Target: the acetyltransferase from Nonlabens (possibly one domain of it), MKRKDLEQQYKELGNQLPMQYPDLNFKNHCYWRIALDQAVGDQWNRHISSPAYKNLSDQQLEDVVSHLKSYQQDEKLLDQHNRDSLKWRGKL

Starting binder: a nanobody, numbered sequentially along the chain shown, EVQLQASGGGLVQAGGSLRLSCAASRSDISDNNLGWYRQAPGKQRELVASITSSGFKFYPDSVKGRFAISRDNAENTVYLQMNSLKPEDTAVYYCNTLDTSNNDFWGQGTQVTVSS

Predicted starting complex, target first:
Amino acid sequence: MKRKDLEQQYKELGNQLPMQYPDLNFKNHCYWRIALDQAVGDQWNRHISSPAYKNLSDQQLEDVVSHLKSYQQDEKLLDQHNRDSLKWRGKL
Amino acid sequence: EVQLQASGGGLVQAGGSLRLSCAASRSDISDNNLGWYRQAPGKQRELVASITSSGFKFYPDSVKGRFAISRDNAENTVYLQMNSLKPEDTAVYYCNTLDTSNNDFWGQGTQVTVSS
């Protein structure tokens, strides 16, 4: 898969997901944070320069896109990954 | 602030088709992400189609291949084409942008009833 196609999917998925779960009141950047943190296993900002989608390895970007796709169909997974993200950030 | 009105519902036999309209007023919707949602009695509201301002479309598995969302910026309207309708598609259908900072303004919706 070309890098540019993955970057496009990353952007489109983050912009669609708020519509999937309107009652959560999460913005696009919330979904990107959750997926990025999961792909890194920590606060992504500690390891990856901004903007993340330009600075991830190809494999990391594939993992992020895969997580975002899973969230479209699996709210429990989204909730678990959000809890992981908050834990890594000291907010649990 | 954009105002949205869903219309086009009605009674249809299973296997039939309907086209729903989401007409916008007060402002141009070309920059908005729009979603079609439905709610049957006793069930939670669910997304059945969305289109982003860039044209990216999403459908859940329950309607994929049967429903199609489209945007007509000249008419300031978003459409939901529903084909191969089933009784389980019976619900009130709503359109919403969600751009208004978490306000809950689902409106009246439009009733779709699919008979067997």

Nothing here was measured in a laboratory: every structure was computed, and every effect was called from how well a structure prediction model rated the interface.

### Design 1: L34F and S50N

The first design changed two binder residues, Leu34 in CDR1 to phenylalanine and Ser50 in CDR2 to asparagine. Together the edits were expected to hurt, so the starting binder remained the best design so far. L34F exchanged one nonpolar side chain for a larger, aromatic one, while S50N put a bulkier polar group in place of a small one. The model had no settled placement for the binder on the target, either before or after the edits. With no reliable contacts to compare, the loss can't be traced to either residue.

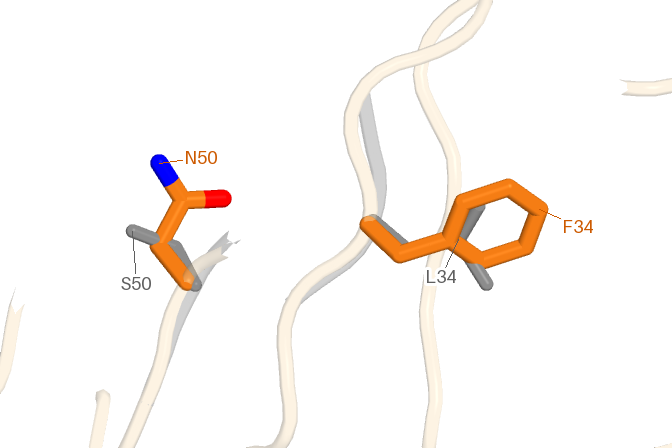
Close-up of L34F and S50N, with the old side chains in gray and the new ones in orange, the old binder laid onto the new pose; the target's residues would be blue, but none lies close enough to be drawn. Only one of the repeated predictions is pictured each time, with dashes for its possible hydrogen bonds; the discussion ignores those that don't recur across predictions.

### Design 2: L34W, S50M and F56N

This design returned to the starting binder and made three edits: Leu34 in CDR1 to tryptophan, and in CDR2 Ser50 to methionine and Phe56 to asparagine. The set was expected to hurt, and it was not carried forward. Two of the edits added nonpolar bulk, whereas F56N took away an aromatic ring and left a smaller, polar side chain. The placement on the target was still uncertain, so the contacts don't show which change mattered.

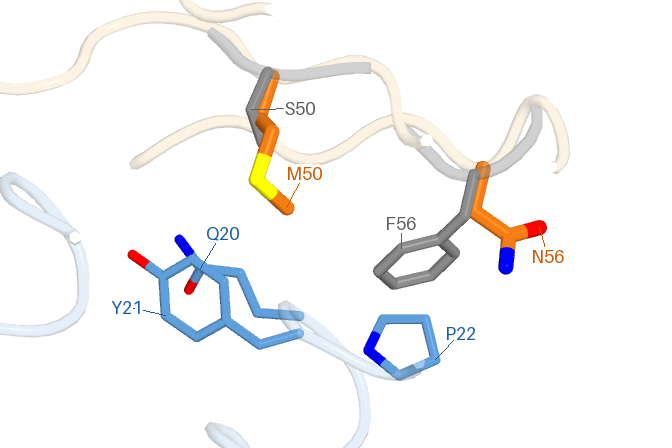
Close-up of S50M and F56N, the old binder laid onto the new pose, with the target's Gln20, Tyr21 and Pro22.

### Design 3: S101D

One edit was made to the starting binder here, turning Ser101 in CDR3 into aspartate. It was expected to hurt, and the starting binder stayed in place. Serine is small and uncharged; aspartate is a little larger and carries a negative charge. Because the model could not say with confidence where this loop sat against the target, no contact explains the result.

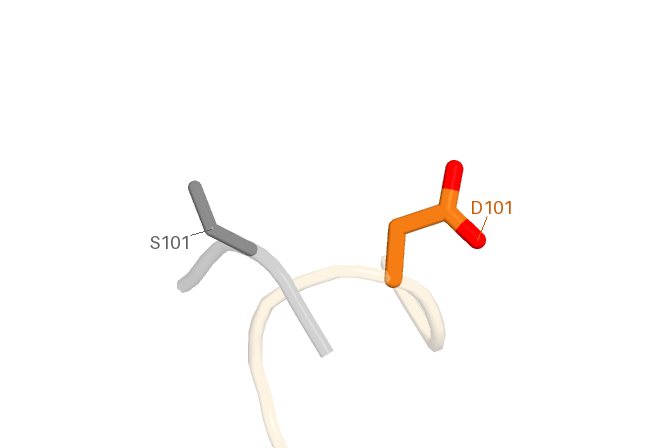
Close-up of S101D, the old binder laid onto the new pose, with no target residue close enough to be drawn.

### Design 4: G35P

Gly35, at the end of CDR1, became proline in the starting binder. The edit was expected to hurt and was dropped. Glycine has no side chain and leaves the backbone flexible, while proline adds a ring that stiffens it. A disturbed CDR1 is one possible reason, but there was no dependable placement on the target with which to test it.

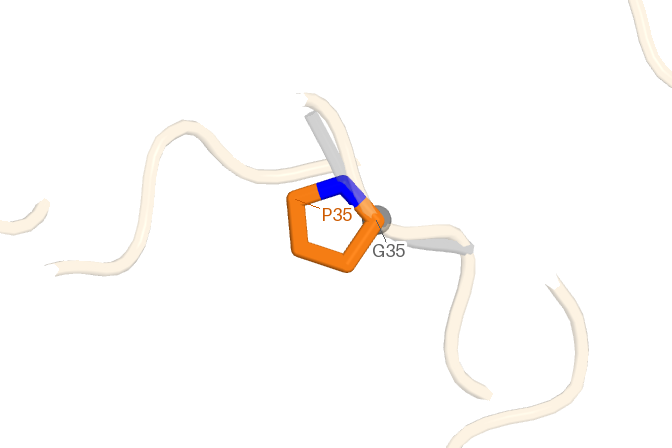
Close-up of G35P, the old binder laid onto the new pose, with no target residue close enough to be drawn.

### Design 5: L34Y, F56P and F58W

Three edits went into the starting binder: Leu34 in CDR1 to tyrosine, and in CDR2 Phe56 to proline and Phe58 to tryptophan. This combination too was expected to hurt, so the starting binder was kept. Position 58 stayed aromatic and grew larger, position 34 gained a ring with a polar hydroxyl, and position 56 lost its ring altogether. The binding position remained unresolved, and the three effects can't be separated.

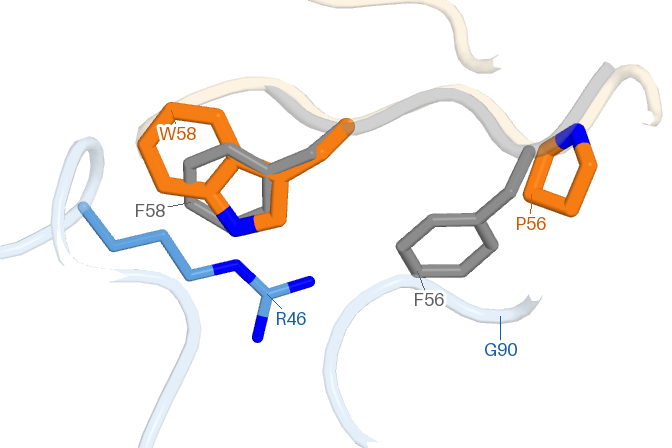
Close-up of F56P and F58W, the old binder laid onto the new pose, with the target's Arg46 and Gly90.

### Design 6: D31G, L34F and S54G

The starting binder now received Asp31 to glycine and Leu34 to phenylalanine in CDR1, along with Ser54 to glycine in CDR2. Together they were expected to help greatly, and this became the best design so far. The model now placed the binder with confidence, yet the edited residues themselves did little at the interface. Phe34 came only lightly against the target's Met19, Gly54 just reached Glu12, and Gly31 had no lasting contact. Losing the charge of Asp31 may have helped, but these contacts don't account for so large a gain, and no single edit can be credited. L34F had also appeared in Design 1, with a different partner and a poorer result.

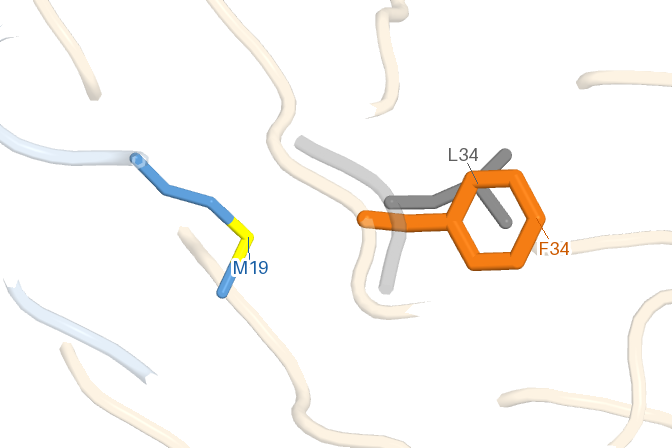
Close-up of L34F beside the target's Met19.

### Design 7: G35I

Working from the new best design, this one changed Gly35 in CDR1 to isoleucine. The edit was expected to hurt badly and was not kept. Gly35 had sat lightly against the target's Met19; with isoleucine there, the model lost its confident placement of the binder. The likeliest reason is size, since isoleucine brings a branched side chain to a place that had held none. Proline, tried here earlier, also added bulk and also fared worse.

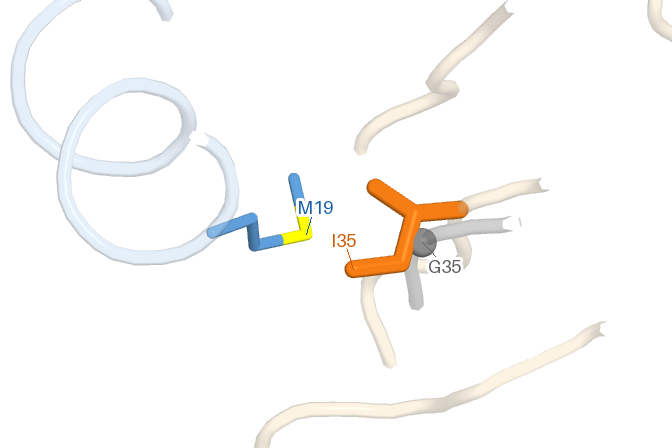
Close-up of G35I beside the target's Met19.

### Design 8: G54H and L98A

Two loops were edited at once: Gly54 in CDR2 became histidine, and Leu98 in CDR3 became alanine. The pair was expected to hurt badly, leaving Design 6 as the best design so far. Gly54 had made only slight contact with the target's Glu12. Leu98 had done much more, lying against Pro18, Met19 and Pro22, a largely nonpolar patch. Confidence in the placement disappeared with the edits. Alanine's smaller side chain probably covered less of that patch, although the histidine may have contributed to the loss.

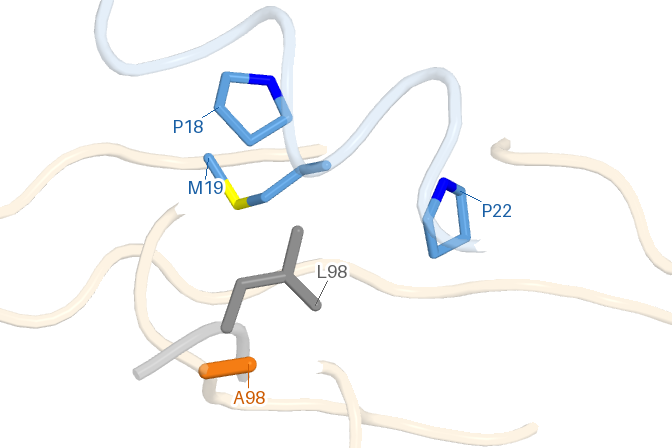
Close-up of L98A, the variant laid onto the earlier design's pose, with the target's Pro18, Met19 and Pro22.

### Design 9: D104H

Asp104, near the end of CDR3, was changed to histidine. This single edit was expected to help greatly, and it replaced Design 6 as the best design so far. The aspartate had made no steady contact, whereas His104 lay against the target's Pro22. Elsewhere, the side chain of Asn33 gained a hydrogen bond to the backbone of Asn15, Arg45 formed a salt bridge with Asp23, and Asn102 settled against Lys27. There were costs: Thr52 lost its hydrogen bond to Glu12, and Leu98 no longer reached Pro22. A plausible reason for the gain is that the edit removed a negative charge close to the target's own acidic Asp23 and supplied a ring to cover the proline.

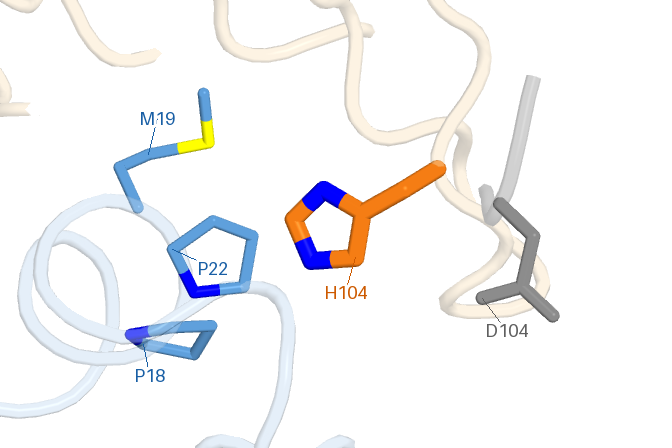
Close-up of D104H, the old binder laid onto the new pose, with the target's Pro18, Met19 and Pro22.

### Design 10: F56R, L98T and N102W

Three edits were made to Design 9: Phe56 in CDR2 to arginine, and in CDR3 Leu98 to threonine and Asn102 to tryptophan. The set was expected to hurt, so Design 9 was kept. Some contacts actually grew. Arg56 formed a salt bridge with the target's Glu12, though it gave up Phe56's contact with Gln16, and Trp102 spread over Asn15, Pro18, Lys27 and Asn28, where Asn102 had met only Lys27. Thr98, by contrast, kept Met19 but lost Pro18. Threonine is smaller and more polar than leucine, which may be why the added contacts did not pay off, but the three edits were never separated.

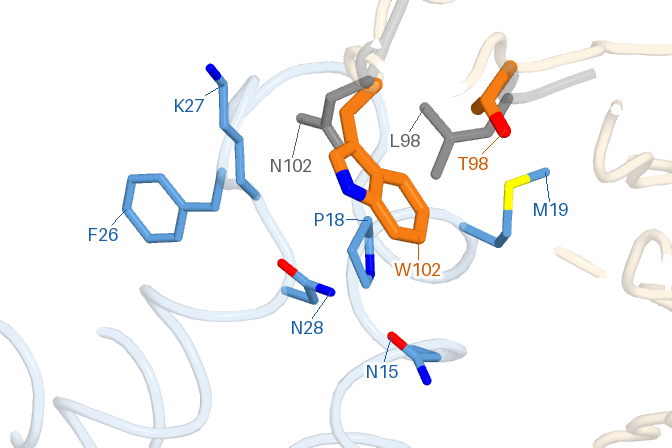
Close-up of L98T and N102W, with the target's Asn15, Pro18, Met19, Phe26, Lys27 and Asn28.

### Design 11: S50G, F56Y and N96G

Here Ser50 in CDR2 became glycine, Phe56 in the same loop became tyrosine, and Asn96 at the start of CDR3 became glycine. The combination was expected to hurt badly and was set aside. Tyr56 held on to the target's Glu12 and Gln16 and added Leu13, so lost contact at that position doesn't explain the fall. Ser50 had made a hydrogen bond to Gln16 and rested against Met19; Gly50 did neither. Asn96's slight contact with Met19 also vanished, as did Asn33's hydrogen bond and Arg45's salt bridge. Two side chains removed from around Met19 are the likelier cause, though their shares are unknown.

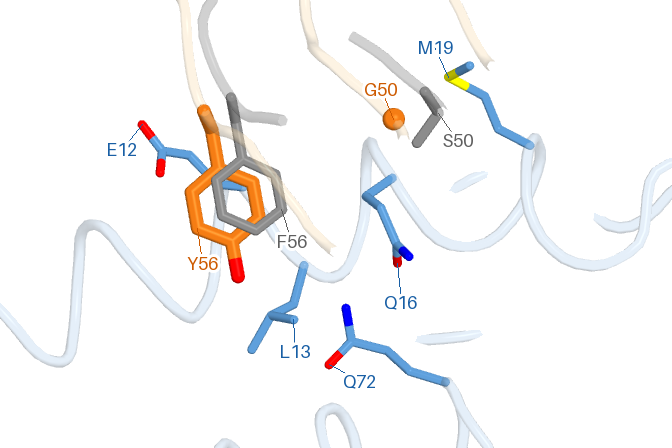
Close-up of S50G and F56Y, with the target's Glu12, Leu13, Gln16, Met19 and Gln72.

### Design 12: F58K

Phe58 in CDR2 was changed to lysine, with nothing else altered. The edit was expected to hurt badly, and Design 9 remained the best design so far. Phe58 had lain across three target glutamines, Gln16, Gln20 and Gln72. With lysine, the model could no longer place the binder confidently. Lysine is long enough to reach outward but has no ring, and the loss of that broad aromatic surface probably mattered more than any gain from its charge.

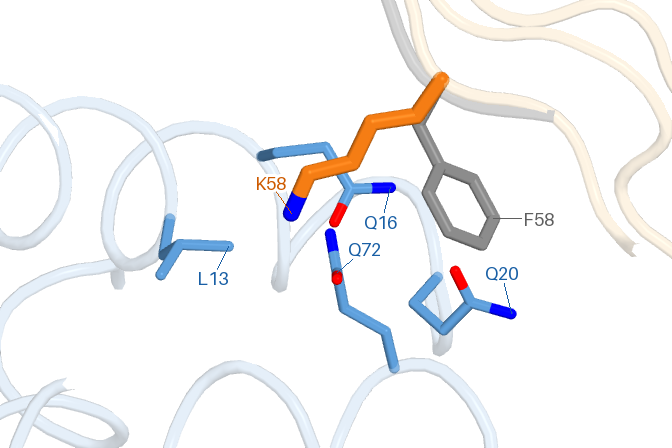
Close-up of F58K, the variant laid onto the earlier design's pose, with the target's Leu13, Gln16, Gln20 and Gln72.

### Design 13: F34T

Phe34 in CDR1, introduced in Design 6, was replaced by threonine. The edit was expected to make little difference, so the phenylalanine stayed. Both side chains made only slight contact with the target's Met19, which may be why a change from a large aromatic group to a small polar one counted for so little. Nearby, Tyr37 gained contact with Met19 while Leu98 lost Pro18. The earlier large gain therefore needn't have depended on phenylalanine at this position.

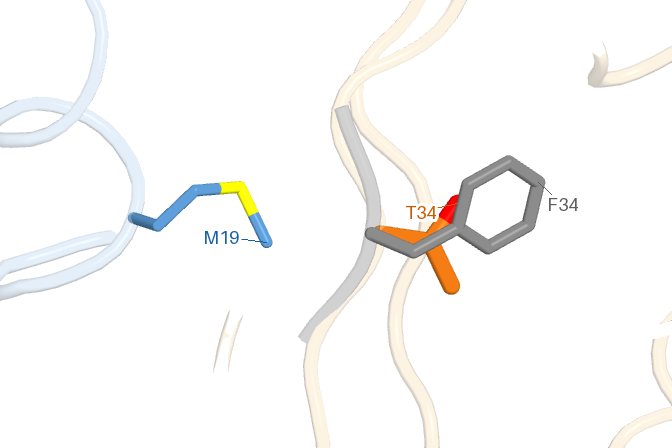
Close-up of F34T beside the target's Met19.

### Design 14: L98R

This design tested Leu98 in CDR3 alone, changing it to arginine. It was expected to hurt badly and was not carried forward. Arg98 still lay against the target's Pro18 and Met19, just as the leucine had, so the fault was not a failure to reach them. Instead, Arg45 lost its salt bridge with Asp23, and Thr52 lost its contact with Gln16. Arginine's charge was probably a poor match for a nonpolar patch that leucine had covered well.

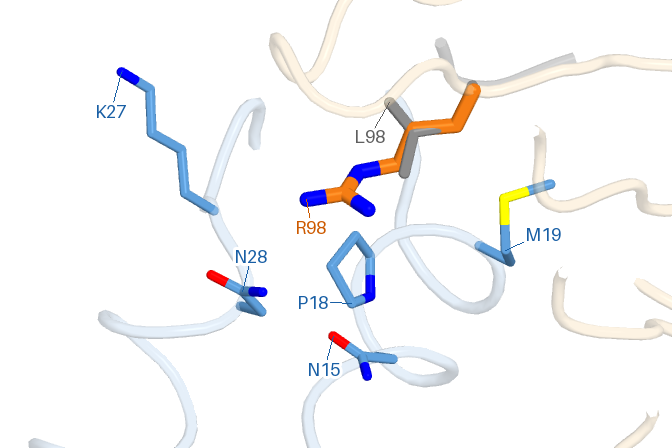
Close-up of L98R, with the target's Asn15, Pro18, Met19, Lys27 and Asn28.

### Design 15: F58S and L98T

Phe58 in CDR2 became serine and Leu98 in CDR3 became threonine. Together these were expected to hurt badly, and Design 9 held its place. Ser58 kept only the target's Gln16, losing Gln20 and Gln72, and Thr98 retained a slight contact with Met19 but none with Pro18. Thr52 regained a hydrogen bond to Glu12, while Asn33 lost its bond to the backbone of Asn15. Both new side chains were smaller and more polar, so the likely problem was lost surface, though how much each contributed is unclear.

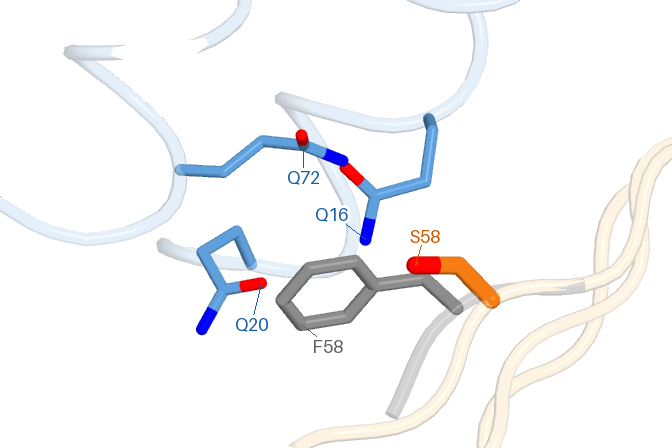
Close-up of F58S, with the target's Gln16, Gln20 and Gln72.

### Design 16: F56H and F58H

Both CDR2 phenylalanines, Phe56 and Phe58, were changed to histidine. The pair was expected to make little difference, so the phenylalanines were retained. His56 kept the target's Glu12 and added a hydrogen bond to it, but lost Gln16. His58 kept Gln16 and Gln72, with a new hydrogen bond to Gln72, but lost Gln20. Thr52 also lost its contact with Gln16. Histidine is both aromatic and polar, so the new hydrogen bonds may have offset the lost contact.

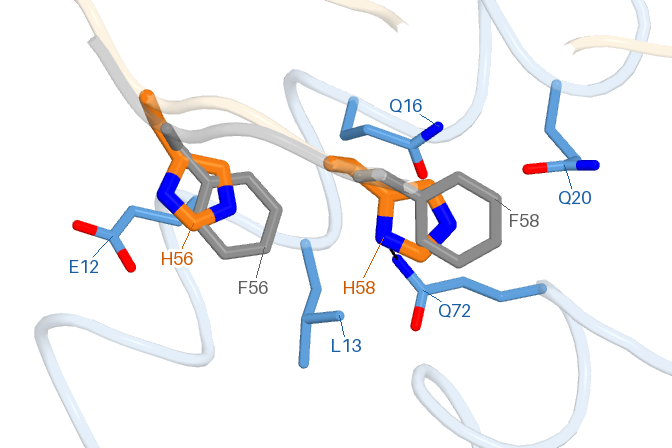
Close-up of F56H and F58H, with the target's Glu12, Leu13, Gln16, Gln20 and Gln72.

### Design 17: T52D, F58L and L98I

Three edits were combined: Thr52 to aspartate and Phe58 to leucine in CDR2, and Leu98 to isoleucine in CDR3. They were expected to hurt badly, and none was kept. Thr52 had touched the target's Asn15 and Gln16, Phe58 had covered Gln16, Gln20 and Gln72, and Leu98 had met Pro18 and Met19. All of this became uncertain once the model lost its confident placement. One possible reason is charge, since Asp52 would carry a negative charge into a region that includes the acidic Glu12, but the other two edits could equally be to blame.

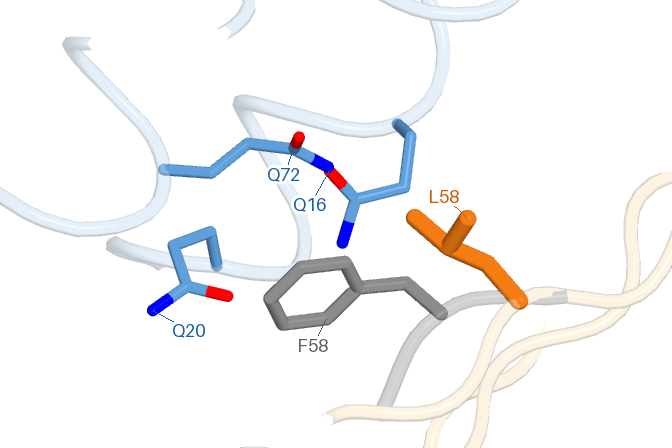
Close-up of F58L, with the target's Gln16, Gln20 and Gln72.

### Design 18: N33V and N102Q

Asn33 in CDR1 became valine and Asn102 in CDR3 became glutamine. The two edits were expected to help, and the result became the best design so far. Val33 stayed against the target's Met19 but gave up the hydrogen bond to the backbone of Asn15. Gln102 kept Lys27, added Asn28, and used its side chain to form a hydrogen bond to the backbone of Asn28. Tyr37 and Leu47 also came against Met19, and Thr52 regained its hydrogen bond to Glu12. Valine's nonpolar character suits Met19, and glutamine's extra length may explain the wider reach, but the gain belongs to the pair.

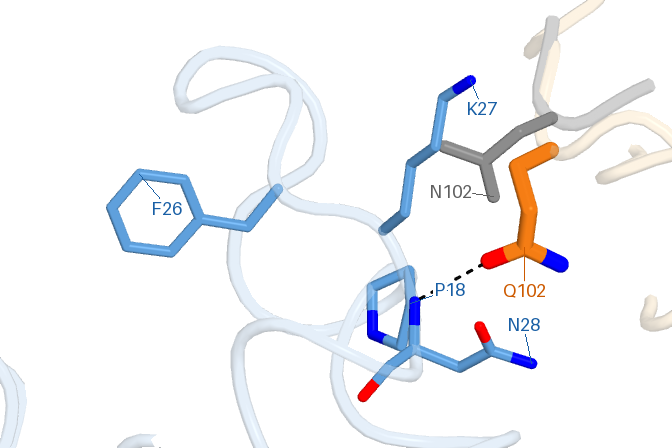
Close-up of N102Q, with the target's Pro18, Phe26, Lys27 and Asn28.

### Design 19: S101R

Ser101 in CDR3 was changed to arginine in Design 18. The edit was expected to make little difference, so serine was kept. Both residues made only slight contact with the target's Lys27. A long, positively charged side chain gained nothing visible there, perhaps because Lys27 is itself positively charged.

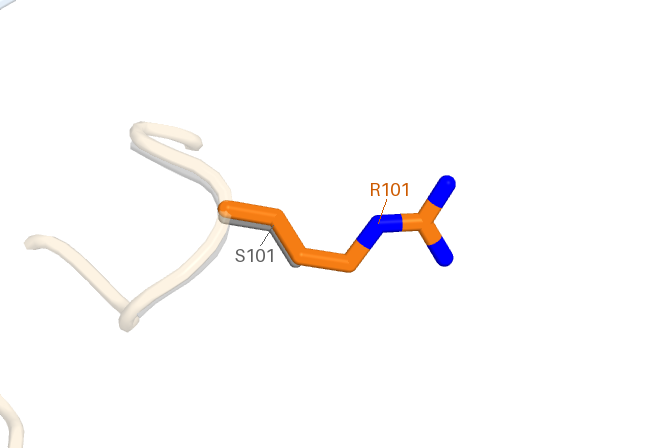
Close-up of S101R, with no target residue close enough to be drawn.

### The final design and what this target wants

Design 18 was the overall best, and was expected to be far better than the starting binder. It combined D31G, N33V, L34F, S54G, N102Q and D104H: EVQLQASGGGLVQAGGSLRLSCAASRSDISGNVFGWYRQAPGKQRELVASITSGGFKFYPDSVKGRFAISRDNAENTVYLQMNSLKPEDTAVYYCNTLDTSQNHFWGQGTQVTVSS

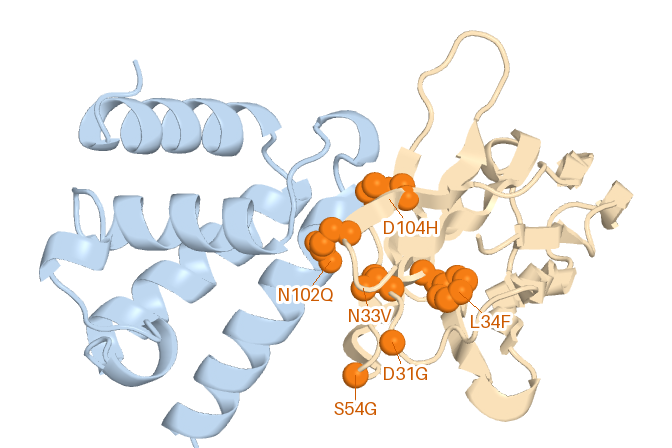
The whole final complex, with the target in pale blue, the binder in pale orange, and the side chains that differ from the starting binder shown as orange spheres.

The predictions favor a binder that gathers nonpolar side chains around the target's Met19 and its neighbors Pro18 and Pro22. Leu98 was central to this. Every replacement tried there came in a design that fared worse, and arginine did so on its own. Val33, Tyr37 and Leu47 also met Met19 in the final design, while His104 and Trp106 covered Pro22.

CDR2 faced a more polar stretch of the target. Position 58 favored an aromatic side chain across Gln16, Gln20 and Gln72: lysine alone was harmful, while histidine was tolerated alongside histidine at 56. Position 56, beside Glu12 and Gln16, also seemed to suit a ring, although its edits were never tested alone. Ser50 and Thr52 were best left as they were, since each supplied a hydrogen bond in the final design and every design that changed them did worse.

At the edge of the site, the predictions favored glutamine at 102, in combination with valine at 33, and histidine at 104, the clearest single gain. Arg45 complemented the target's Asp23 with a salt bridge. Positions 34 and 101 mattered less once the binder had a confident placement.

The predictions advise against adding bulk at Gly35, placing a positive charge at 98 or 58, or restoring the negative charge at 104. They also caution against counting contacts alone, because several designs gained contacts and still fared worse.